User: The target is the Bacillaceae response regulator Stage 0 sporulation protein F: MKKILIVDDQYGIRVLLSELFKKEGYQTLQAANGMTAIELVKQECPDLVILDLKMPGMDGLEVFKNLKKLNEGVQVIFMTAYGELQLVQEFMKLGAITHFAKPFDIEEVCRTVKRVVPLDTKEMVRTK
The starting binder is a nanobody, numbered sequentially: QVQLQESGGGLVQPGGSLRLSCAASGFTIRFSIMSWVRQAPGEGREWVSDILVLTDVTFYADSVKGRFTIARDNVKNTLYLLMDSLKSDDTAVYYCARSNGITIGRMEYYDHWGQGTQVTVSS

Predicted starting complex, target first:
Amino acid sequence: MKKILIVDDQYGIRVLLSELFKKEGYQTLQAANGMTAIELVKQECPDLVILDLKMPGMDGLEVFKNLKKLNEGVQVIFMTAYGELQLVQEFMKLGAITHFAKPFDIEEVCRTVKRVVPLDTKEMVRTK
Amino acid sequence: QVQLQESGGGLVQPGGSLRLSCAASGFTIRFSIMSWVRQAPGEGREWVSDILVLTDVTFYADSVKGRFTIARDNVKNTLYLLMDSLKSDDTAVYYCARSNGITIGRMEYYDHWGQGTQVTVSS
């Protein structure tokens, strides 16, 4: 089963995204901060990390760099506030897949995640 | 054309109950965050509740927790607010709204609003 790690300091956002991706057939993991996120990548080897750029105590760029040191092939989509163009360009340069501006369009988020981490036929059938 | 039409408001005694309905057309609520917002006389708008319809994940304002329940019927494409233990400060116009995306209680991101239905809790 494909695993998605959701990193956001806001509990409600983590729950919303987690339940959305579980409905689509993914296993989900949640981290409220960068340190927990790094540990979960080590322990669980998620197929995708969805990473908030702005969290108290650790900026998302620093978290991303640490994740890449742990696993150069880790796939990361980051979440940003509007207007952070230079930061977006830096993340893309470092190998991020894409980004979402808050608030996220539900259908676009689902569509993008399915493109980046495709489910096999058995998993798709079980989630219908 | 996206449209939201509320109904079910009225006059009720304190401690009473009401069920509000919001009929949606022009889109399916299944893939939306749907919301209730209220506006008391002379007040700004107050967020009441959200539901991510696809998963039934719900959130409530502290002022209504334990008394109000947000619900939906995907076949009728209709959102509900079940209000119990009503108090005089629940008197307001209640609006149904659709979120522009994944958000909780951020009314600036709601892209469609109903016309509202009046709830009056007599003292």

Expert: All structures and binding effects here are model predictions, so experiments could show something different.

User: What does S32→H do in the binder's CDR1?

Expert: Predicted affinity is about unchanged, so the starting design remains the current lead. That design has no reliable placement on the target, and in this candidate H32 only grazes target I106.

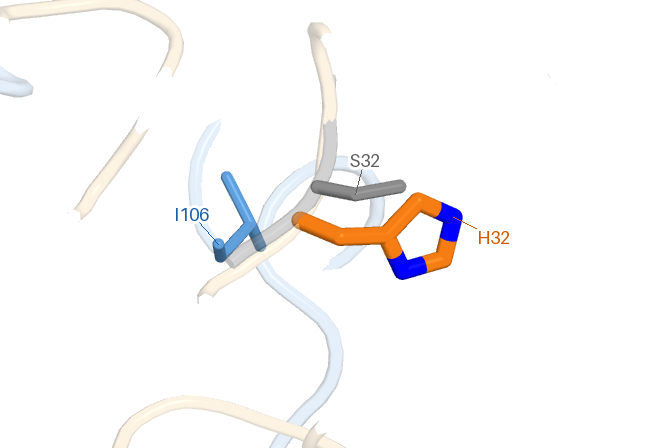
S32→H beside target I106, with the old side chain gray, the new one orange and target residues blue. Each close-up shows one of several predicted models, with close polar atoms joined by dashes; a bond that most other predictions lack is treated as absent in the text.

User: And I33→L next door?

Expert: It is predicted to diminish binding. Leucine is just as hydrophobic but branches differently. Neither version docks convincingly, so contacts cannot explain the loss.

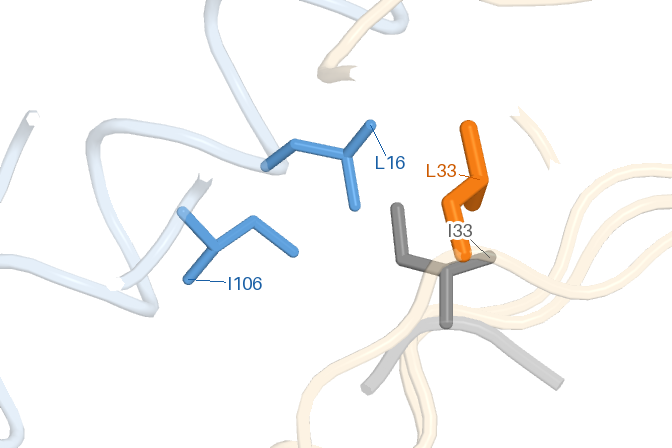
I33→L with target L16 and I106.

User: What about T55→Y + N100→V, in CDR2 and CDR3?

Expert: Predicted affinity falls. One edit adds an aromatic ring and the other removes a polar amide, while the binding geometry stays uncertain.

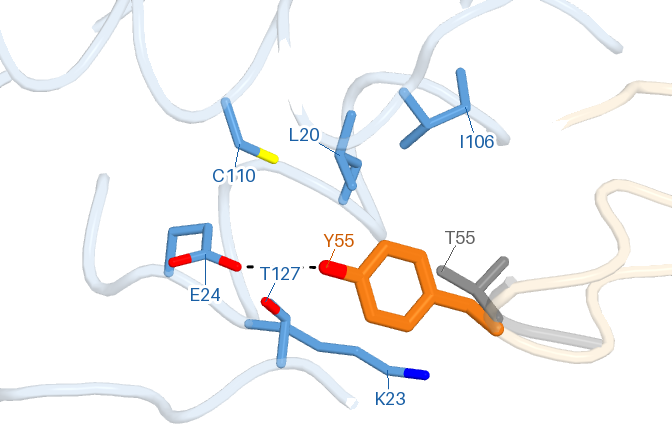
T55→Y near target L20, K23, E24 and I106, with the old binder overlaid on the new pose.

User: Then V57→L + G101→I, in the same two loops?

Expert: This pair is also predicted to diminish binding. Both edits add hydrophobic bulk without settling the nanobody on the target.

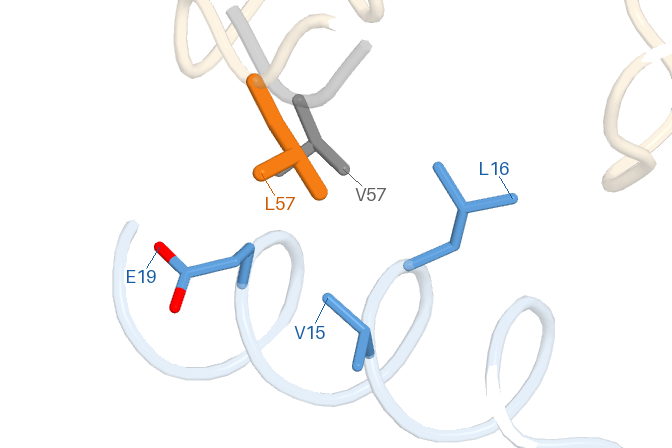
V57→L with target V15, L16 and E19.

User: How does L52→F + V57→L fare, both in CDR2?

Expert: Again, predicted affinity falls. Two nonpolar side chains grow, but there is no dependable interface from which to read a cause.

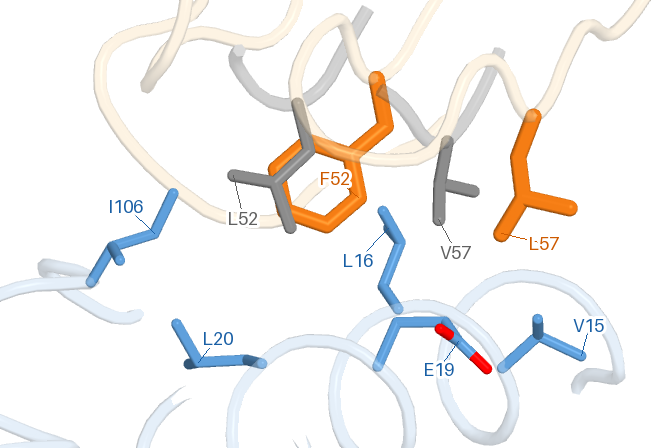
L52→F + V57→L with target V15, L16, E19, L20 and I106.

User: And L52→V + Y109→M?

Expert: The candidate is predicted to diminish binding. It shortens a CDR2 side chain and removes a CDR3 ring, and its placement remains unresolved.

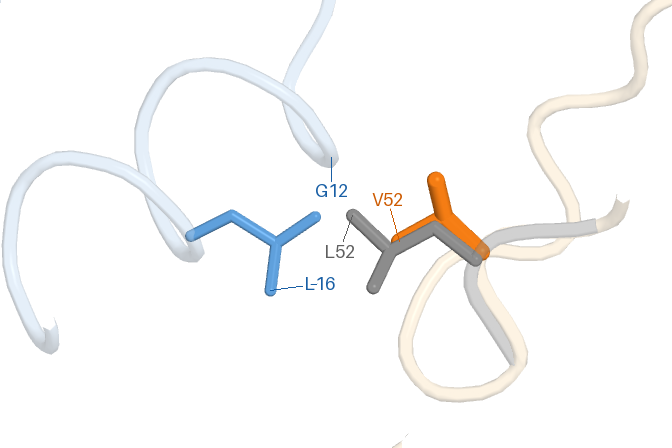
L52→V near target G12 and L16, with the old binder overlaid on the new pose.

User: What happens with L54→T + I102→S?

Expert: Predicted affinity falls, and the starting design is still the current lead. Small polar residues replace hydrophobic ones in CDR2 and CDR3, with no trustworthy contacts to compare.

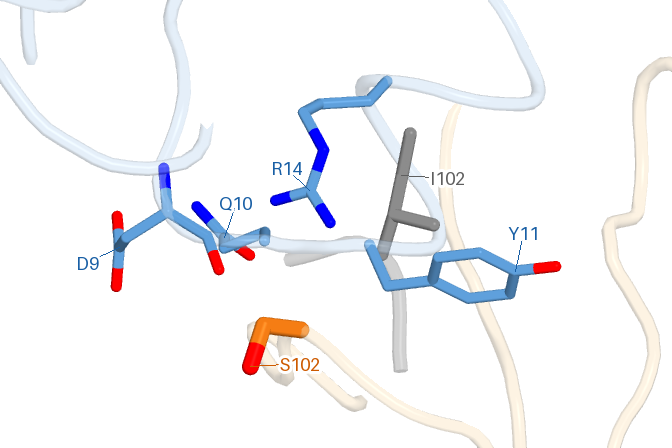
I102→S near target D9, Q10, Y11 and R14, with the old binder overlaid on the new pose.

User: What about G101→R in CDR3?

Expert: It is predicted to boost binding greatly, and this candidate becomes the current lead. The nanobody now has a well-defined pose, in which R101 hydrogen-bonds to the backbone of target P103 and lies against P103 and F104. Glycine has no side chain to offer this target loop, whereas arginine has a long nonpolar stem and a hydrogen-bonding tip, which plausibly help anchor CDR3.

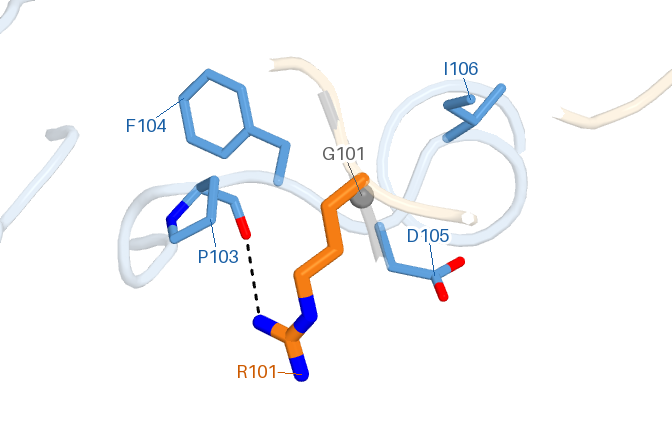
G101→R with target P103, F104, D105 and I106.

User: On that background, what does F31→S + S32→Y do in CDR1?

Expert: Predicted affinity rises, and both edits join the current lead. F31 rests against target E107, while its replacement only brushes target I106. Position 32 skims I106 as either serine or tyrosine. These contacts do not explain the gain, and neither edit can be credited alone.

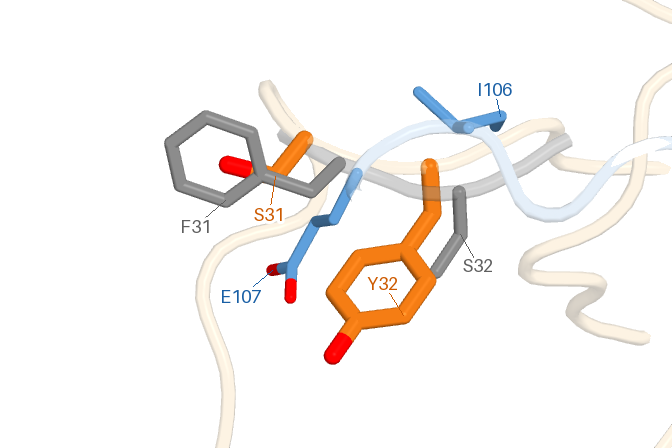
F31→S + S32→Y with target I106 and E107.

User: And N100→L + R101→I in CDR3?

Expert: Predicted affinity falls sharply. In the current lead, N100 hydrogen-bonds to target D105 and pairs its backbone with that of target I106, while R101 holds target P103. The candidate no longer docks reliably. Neither new side chain can hydrogen-bond, so losing both polar groups at once may loosen the grip on this loop.

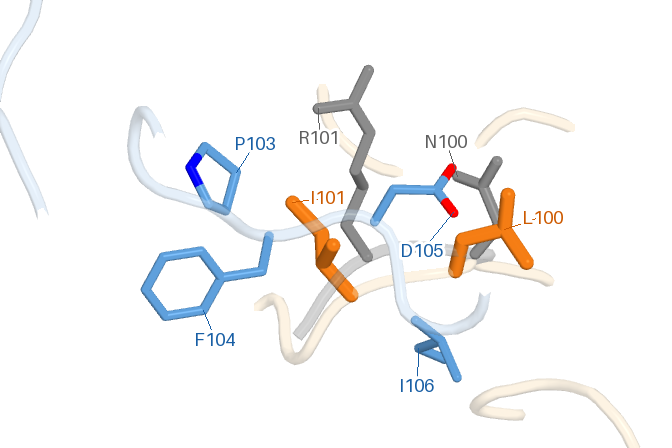
N100→L + R101→I near target P103, F104, D105 and I106, with the candidate overlaid on the earlier pose.

User: How about L54→R + S99→T, in CDR2 and CDR3?

Expert: Together they are predicted to boost binding, and both carry forward into the current lead. L54 leans on target K23. R54 keeps that contact, reaches target L20 and forms salt bridges with target E24 and E107. Binder I33 also gains contact with target L16, while position 99 stays at the fringe of target I106. Pairing a positive charge with two glutamates is the likeliest explanation, though no candidate separates the edits.

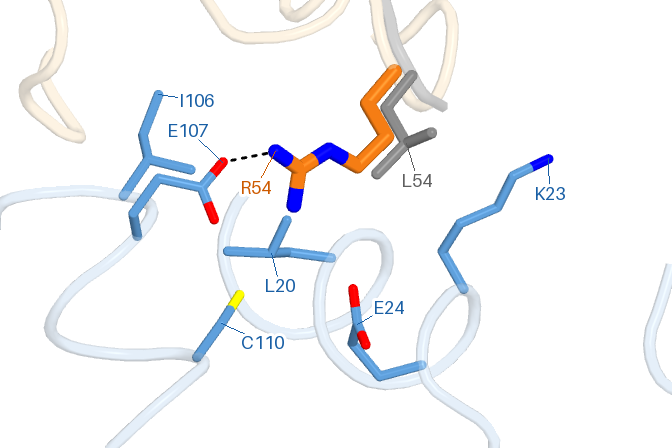
L54→R with target L20, K23, E24, I106, E107 and C110.

User: What does R101→V + I104→R do in CDR3?

Expert: It is predicted to diminish binding severely, and the defined pose disappears. Valine cannot make R101's hydrogen bond to target P103. Binder I104 sits against G12 and L16 on a target helix, a nonpolar patch that probably accommodates a long, charged arginine poorly.

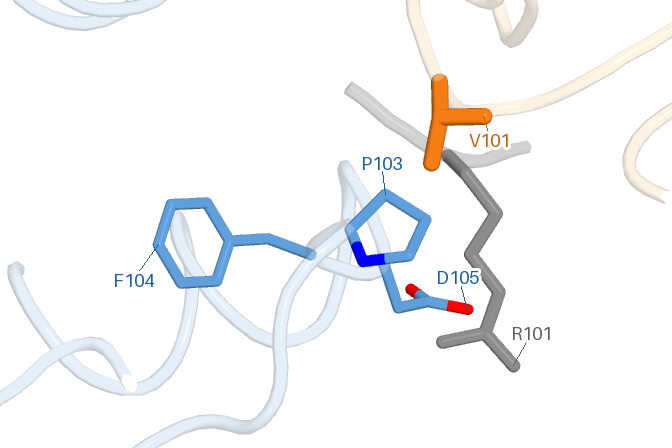
R101→V near target P103, F104 and D105, with the candidate overlaid on the earlier pose.

User: And F59→M + N100→Y, in CDR2 and CDR3?

Expert: Predicted affinity falls. The F59 ring covers target G12, V15 and L16, but methionine reaches only G12. Y100 keeps the backbone bond to target I106, yet rests against target D105 without hydrogen-bonding to it. Elsewhere, binder I104 gains target I13 and binder I33 loses target L16. Thinner helix coverage and the missing hydrogen bond could both contribute.

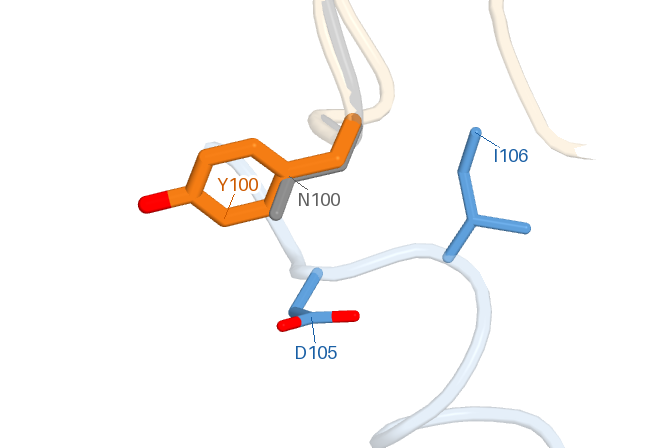
N100→Y with target D105 and I106.

User: What about F59→Y + R101→V?

Expert: This candidate is predicted to diminish binding. Y59 adds hydrogen bonds to the target backbone at G12 and L16 but lets go of V15. V101 touches target P103 and F104 without arginine's hydrogen bond. Binder I33 shifts from target L16 to I106, and binder I104 picks up target I13. Either edit could account for the loss. Because the pose survives with V101 here, its earlier collapse probably owes much to I104→R.

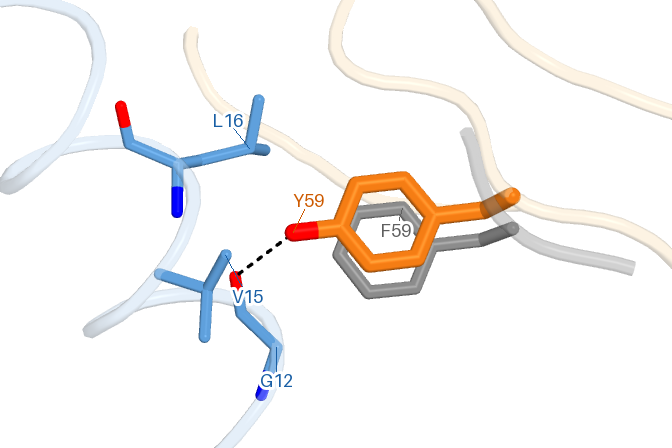
F59→Y with target G12, V15 and L16.

User: How does R30→N + F59→W fare?

Expert: Predicted affinity falls. In CDR1, N30 removes a positive charge close to target K23 but makes no lasting contact itself. W59 keeps only L16 of phenylalanine's target partners, while binder R54 loses its packing with target K23 and binder V57 with target L16. The larger ring may unsettle CDR2, outweighing any relief from charge repulsion.

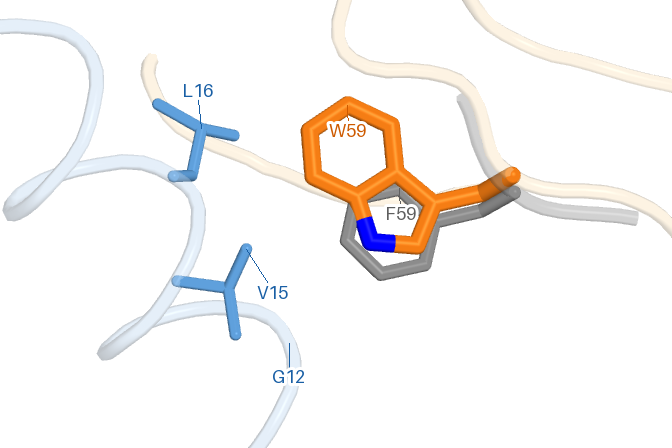
F59→W with target G12, V15 and L16.

User: And N100→S alone?

Expert: Predicted affinity holds about steady, so the current lead keeps N100. Serine preserves both the hydrogen bond to target D105 and the backbone pairing with target I106, suggesting that a small polar side chain is enough here.

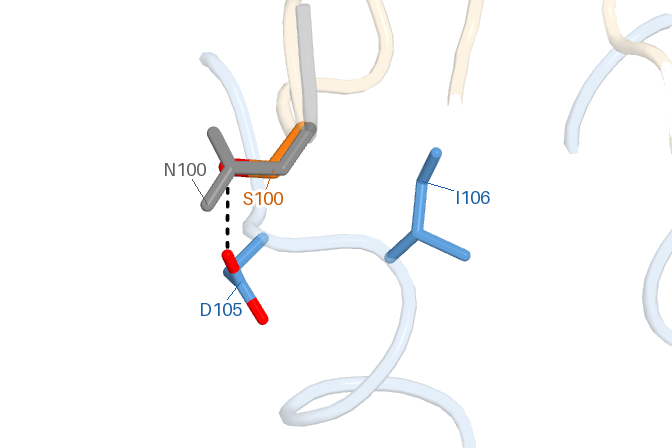
N100→S with target D105 and I106.

User: Which design is best overall?

Expert: The one carrying F31→S + S32→Y + L54→R + S99→T + G101→R, which has a confidently modelled interface and far higher predicted affinity than the start.
Its sequence is: QVQLQESGGGLVQPGGSLRLSCAASGFTIRSYIMSWVRQAPGEGREWVSDILVRTDVTFYADSVKGRFTIARDNVKNTLYLLMDSLKSDDTAVYYCARTNRITIGRMEYYDHWGQGTQVTVSS

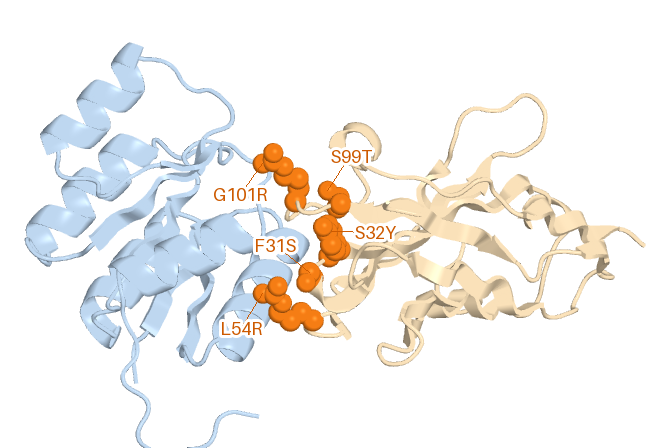
The final complex, with the target pale blue, the binder pale orange and side chains that differ from the start as orange spheres.

User: What does this target want from a binder?

Expert: The predictions favor a CDR3 that hydrogen-bonds along the target from P103 to I106. That means arginine at binder position 101, the only edit shown to help by itself, and asparagine or serine at 100. Binder I102 pairs its backbone with target F104 and nestles among target L16, L17, F104 and I106, while binder Y109 meets target P103.

Around target L16, they favor a hydrophobic cover from binder I33, L52, V57, F59 and I104. At binder position 54, arginine appears to suit target E24 and E107.

They disfavor making binder positions 100 and 101 both nonpolar, placing arginine at 104, and replacing F59 with methionine, tyrosine or tryptophan, although each of these cautions rests on paired edits.